Student: The target is a DUF503 domain-containing protein from Actinomycetota.

Target sequence: MYAAALRLEIRIPEARSLKDKRRIVKGLMGSLAGAFPVAVSEVGFQDQWQRATLGAALVAPQAGQLERIIHSVQHALRERPDIELLEVGISYLEER

Starting binder: GSEDDEENEEIFEEIIKILFKAAKEVKENGDVDALEKAEEKAKDLAKGGDDNLKSFVKSAAKKIKAALKQ

Here is the predicted structure of the unmutated complex.
């Protein structure tokens, strides 16, 4: 088993209220969890309407599959017209 | 970002550490209880943060369990 955690820093330039931002972020997290074998949560900037930090956990039976999932998540985020991906932090489960 | 953001991120990172370590113990040592114990500990940690962290713990543990069956 191979695992990684992602820290995703995003901006939501078209959000016009905190309620609007939360709707967009909830939809984004639902999309990721539905398309990929990931668990995701909002972990930062929860009171700002144009910023969010998302945390995600990914697991795969093979290292190549883990890397493809990481790449696909980043690609899906960069393809969304309603968000701007500012930074991706990746932490792998330590190997011996 | 505020101190609340930093605290939530620290709790998230600790949850990840605990769950991933337990998953490794199940995979390598057959310690089938390790993940269940880790999930309970992670839920306790999540109480120090936003409510969505509890839901994250349950979701992450479920994904890990599914991956361990493959």
């Amino acid at each position: 088993m191979y695992a990684a955690a992602l820290r995703l820093e995003i901006r939501i330039p078209e959000a016009r209220s905190l309620k609007d931002k939360r709707r967009i972020v909830k939809g984004l997290m639902g999309s990721l969890a539905g398309a990929f074998p990931v668990a995701v949560s909002e972990v930062g900037f929860q009171d700002q309407w144009q910023r969010a930090t998302l945390g995600a956990a990914l697991v795969a039976p093979q290292a190549g599959q883990l890397e493809r999932i990481i790449h696909s998540v980043q690609h899906a985020l960069r393809e969304r017209p309603d968000i701007e991906l500012l930074e991706v932090g990746i932490s792998y489960l330590e190997e011996r | 970002g505020s101190e609340d953001d930093e605290e939530n991120e620290e709790i998230f990172e600790e949850i990840i550490k605990i769950l991933f370590k337990a998953a490794k113990e199940v995979k390598e040592n057959g310690d089938v209880d390790a993940l269940e114990k880790a999930e309970e500990k992670a839920k306790d940690l999540a109480k120090g943060g936003d409510d969505n962290l509890k839901s994250f713990v349950k979701s992450a543990a479920k994904k890990i369990k599914a991956a361990l069956k493959q």

The structures and binding effects discussed here, however plausible, are computed rather than measured.

The first trial is K63L. The binder's K63, in helix 3, rests against target P37 and V38. What happens?

Tutor: It is predicted to be tolerated, and the starting design remains the incumbent, the best so far. Leucine keeps both contacts and adds target V59, which suggests that lysine's charge is dispensable here.

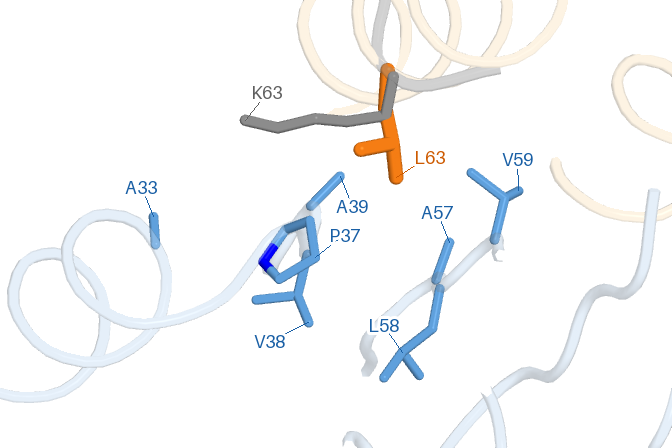
K63L near target P37, V38 and V59, with the old side chain gray, the new one orange and target residues blue. Throughout, dashed lines are the polar contacts of just the one model drawn; only those that persist from model to model count as bonds in the text.

Student: What about K17E+F20V+D50A? In helix 1, K17 has no steady partner, while F20 covers target A3, A4, A57 and L93. The binder's loop residue D50 hydrogen-bonds to target Q46.

Tutor: This ranks worse. V20 keeps only target A3, while E17 and A50 merely graze target L93 and Q46, respectively. Reduced packing or the missing hydrogen bond could be responsible, but the trial cannot separate them.

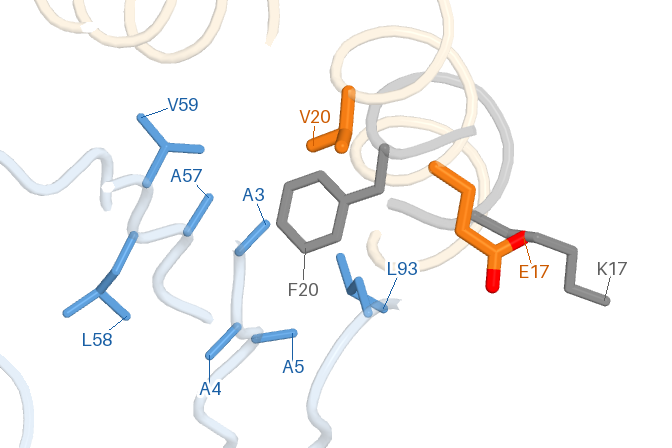
F20V and K17E near target A3, A57 and L93.

Student: And N8D+D50E+K63L? N8, in helix 1, brushes target V43 and Q46; D50 and K63 sit as before.

Tutor: It ranks about the same. D8 meets target V43 and hydrogen-bonds to Q46, E50 touches Q46 without a hydrogen bond, and L63 keeps lysine's partners. One hydrogen bond may replace the other.

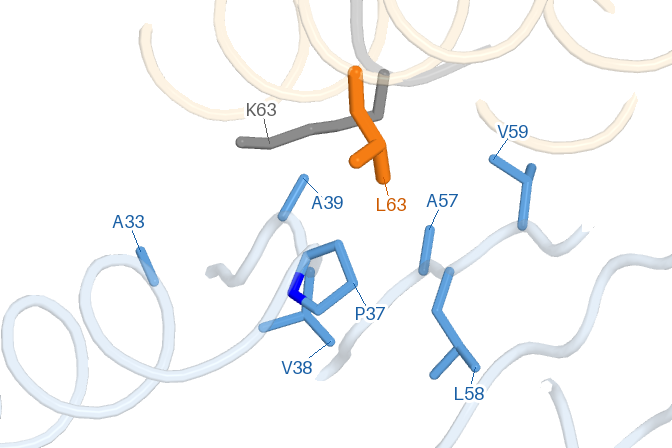
K63L beside target P37, V38 and A39.

Student: How does L53N+L68N fare? In helix 3, L53 grazes target S41 and V43, and L68 lies against target M1.

Tutor: It is expected to be a far weaker binder, with no reliable placement on the target. Asparagine is polar and less suited to helices than leucine, so the binder's own fold may suffer along with the interface.

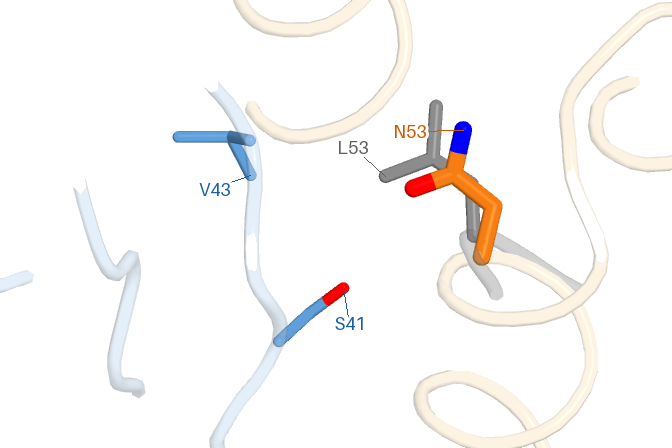
L53N near target S41 and V43.

Student: Next is E9T. The binder's E9, in helix 1, forms a salt bridge with target R7 and touches V43, but lies near the target's own E9.

Tutor: It is predicted to weaken binding. T9 loses the salt bridge and scarcely reaches target V43. Those losses probably outweigh any relief from charge repulsion.

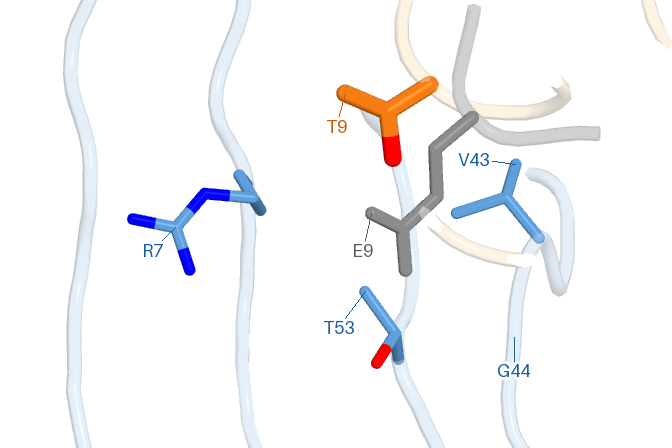
E9T beside target R7 and V43.

Student: What does A60L do? This helix 3 alanine only just reaches target A39 and A57.

Tutor: It is predicted to strengthen binding, and the variant becomes the incumbent. L60 packs against both alanines. Their small side chains probably leave room on the target's strands that leucine fills.

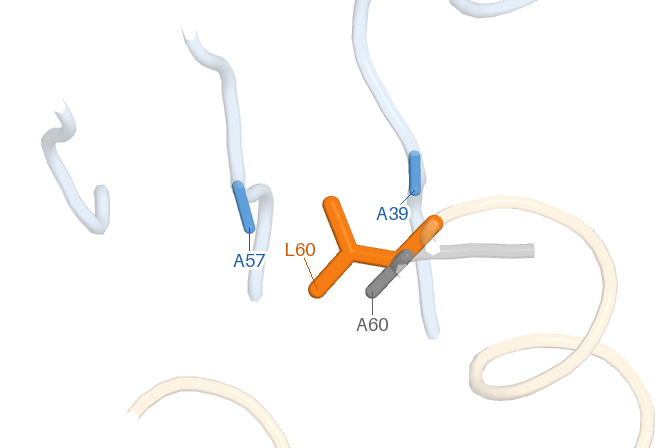
A60L facing target A39 and A57.

Student: On that background comes D5S+A23R+S59I. In helix 1, D5 touches target G44 and hydrogen-bonds to the F45 backbone, and A23 meets target M1. In helix 3, S59 meets target A39.

Tutor: This ranks far worse. S5 keeps the hydrogen bond but loses target G44, while R23 and I59 keep their partners. Elsewhere, binder I16 and I64 lose target A57 and V59. The bulkier side chains may shift the helices, though no single substitution can be blamed.

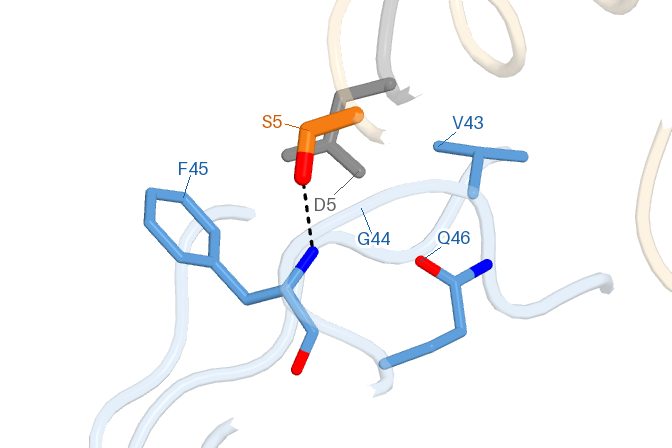
D5S beside target G44 and F45.

Student: And G1M+A23Y? The binder's terminal G1 grazes target F45, and A23 rests on target M1.

Tutor: The pair is predicted to be very damaging. The new methionine only brushes target E9, F45 and T53. Y23 stays on target M1, but binder L68 loses that contact. Both trials enlarging position 23 fare badly, hinting at limited room, although neither isolates it.

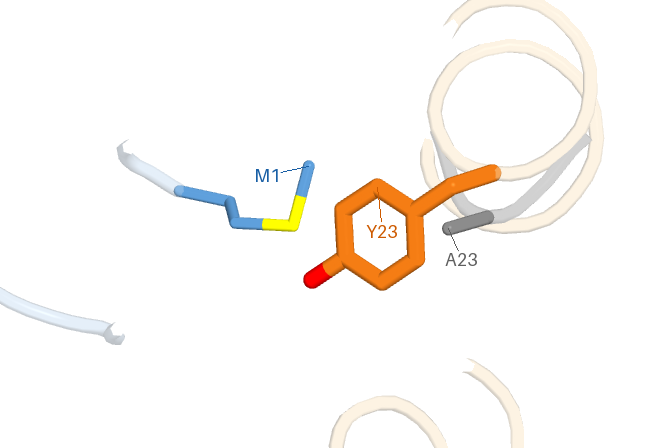
A23Y next to target M1.

Student: What about E28L+F56R? E28, in helix 1, lies near the like-charged target E95. F56, in helix 3, covers target A39, V40, S41 and A57.

Tutor: It is predicted to impair binding severely, and no dependable complex emerges. The likeliest explanation is that a charged arginine replaces an aromatic ring on a mostly nonpolar patch, though E28L may contribute.

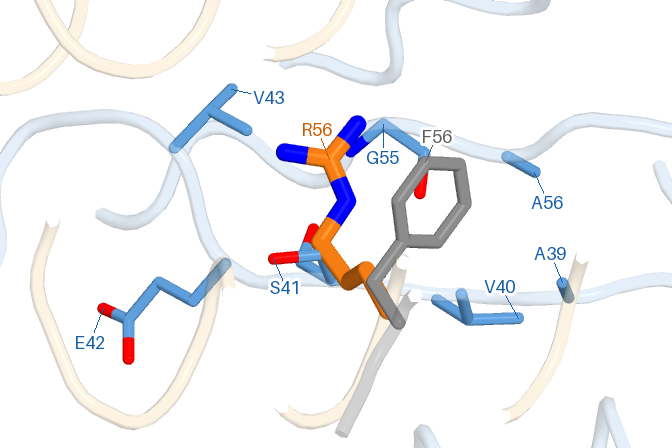
F56R overlaid on the incumbent's pose, near target A39, V40 and S41.

Student: Then L53G+S59I+L60V, all in helix 3? L53 grazes target S41, S59 touches target A39, and L60 sits on target A39 and A57.

Tutor: It is expected to be a much weaker binder, with a pose too uncertain for reading contacts. Glycine and the beta-branched isoleucine and valine may destabilize the helix, and valine also has less reach than leucine.

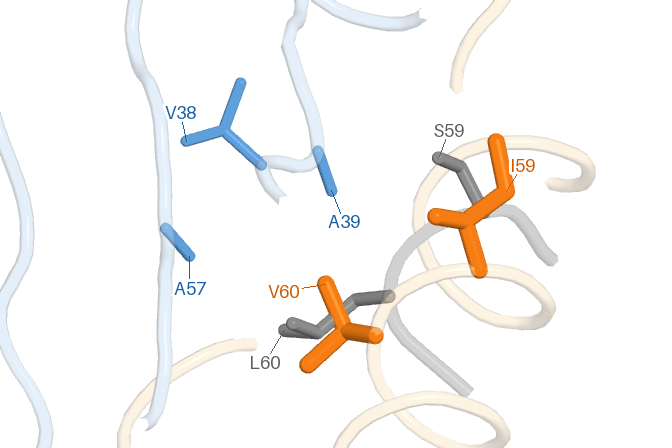
L60V and S59I near target A39 and A57.

Student: Next is E13Y+F20L+D50A. E13, in helix 1, has no steady partner. F20 now touches target M1, A3, L93 and E95, and D50 only grazes target Q46.

Tutor: This is predicted to improve binding, and all three substitutions carry forward. Y13 reaches target A5, L20 keeps target A3 and L93, and A50 still brushes target Q46. The tyrosine's added packing may help, but its share is unknown. D50A also appears in a variant that ranks worse, so it does not decide the outcome alone.

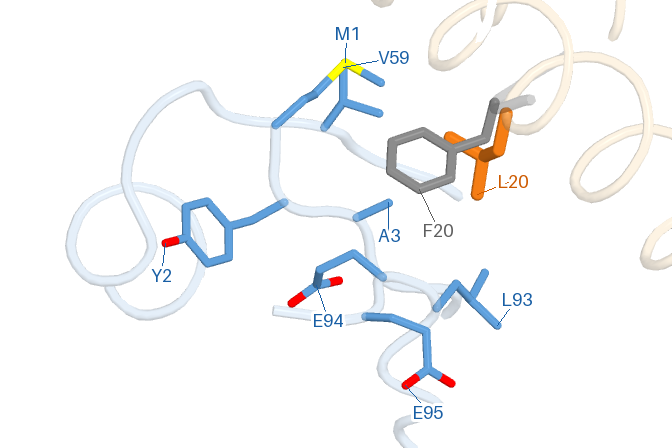
F20L near target M1, A3 and L93.

Student: What of K63N+A67V? K63 lies on target P37 and V38, and A67, near the end of helix 3, touches target M1.

Tutor: The pair is predicted to be advantageous and joins the incumbent. N63 makes only glancing contacts, whereas V67 packs against target M1, V59, A60 and P61. That broader nonpolar contact is a plausible cause, though valine is not tried alone.

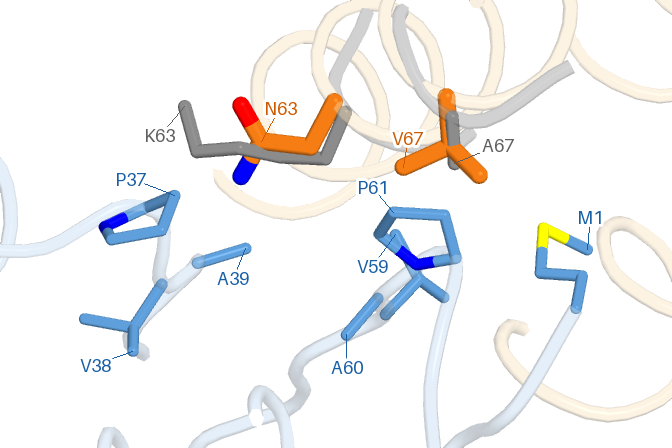
A67V and K63N near target M1, P37, V59 and P61.

Student: And L20Y+I64T? L20 rests on target A3 and L93, and I64, in helix 3, on target V59.

Tutor: It ranks about level, so the incumbent stays. Y20 keeps both partners, adds target M1 and E94, and hydrogen-bonds to the M1 backbone. T64 only skims target M1 and V59, so a gain and a loss may cancel.

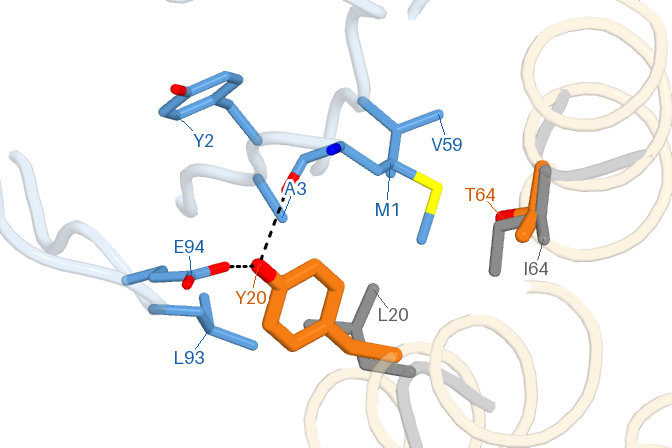
L20Y and I64T near target M1, A3, V59 and L93.

Student: How about K24R? This helix 1 lysine leans on target E95.

Tutor: It is predicted to be tolerated and is not kept. R24 forms a salt bridge with target E95 and hydrogen-bonds to the backbone of target R96. These bonds bring no evident benefit, perhaps because the target's tail is mobile and exposed to water.

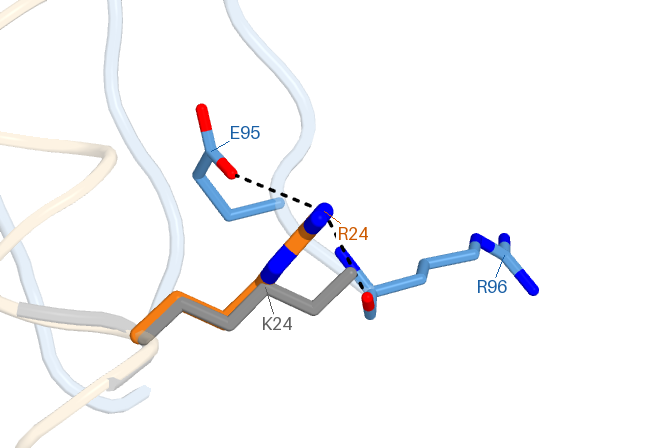
K24R beside target E95 and R96.

Student: What happens with L20V+K27E+E40K? L20 touches target A3 and L93, K27 in helix 1 grazes target M1, and E40 in helix 2 has no steady target contact.

Tutor: The ranking hardly moves, and the incumbent stands. V20 loses target L93, E27 packs against target M1 and hydrogen-bonds to its backbone, and K40 finds no partner. Either E27 compensates or valine costs little here.

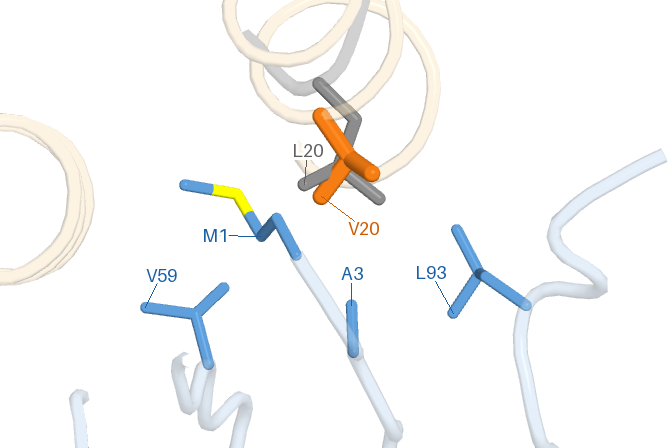
L20V near target A3 and L93.

Student: And N8W+N52K? N8 now rests on target V43. N52, in helix 3, hydrogen-bonds to target S41 and the E42 backbone.

Tutor: This is predicted to weaken binding. W8 touches target V43 and Q46, while K52 trades its hydrogen bonds for a salt bridge with target E42. Binder E9 regains its bridge to target R7 but loses V43. The short asparagine probably suits this strand better than lysine, though tryptophan may share the blame.

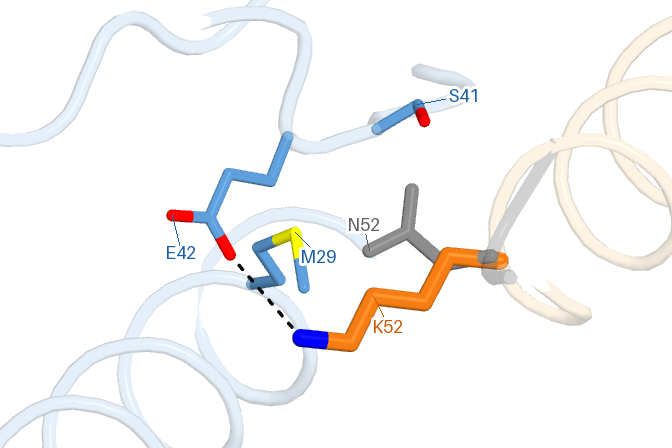
N52K beside target S41 and E42.

Student: Which design ranks best overall?

Tutor: The one carrying E13Y+F20L+D50A+A60L+K63N+A67V. It is expected to be a far stronger binder than the start, and its interface is confidently predicted.

Final binder: GSEDDEENEEIFYEIIKILLKAAKEVKENGDVDALEKAEEKAKDLAKGGADNLKSFVKSLAKNIKAVLKQ

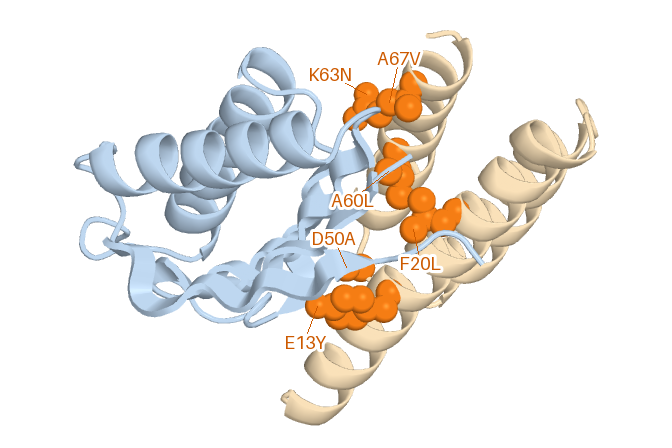
The final complex, with the target pale blue, the binder pale orange and side chains that differ from the start as orange spheres.

Student: So what does this target want from a binder?

Tutor: The predictions favor nonpolar side chains from helices 1 and 3 covering the target's strands. Aromatic F12 lies on target V43, G55 and A56, and aromatic F56 on target A39, V40, S41 and A57. Aliphatic I16 and L60 meet target A57, I64 meets target V59, and V67 reaches the patch around target M1 and P61. Leucine at 60 is the only improvement isolated by a single substitution, while F12 and I16 are never varied. Position 20, over target A3 and L93, suits leucine but accepts other sizes in some combinations.

Among polar residues, the predictions favor keeping D5 and N52, which hydrogen-bond to the target's backbone, and glutamate over threonine at binder position 9. An extra salt bridge to the target's tail adds little. Judging from combined substitutions only, they disfavor bulk at binder position 23, charge at 56, lysine at 52, and glycine or asparagine in place of the helix 3 leucines.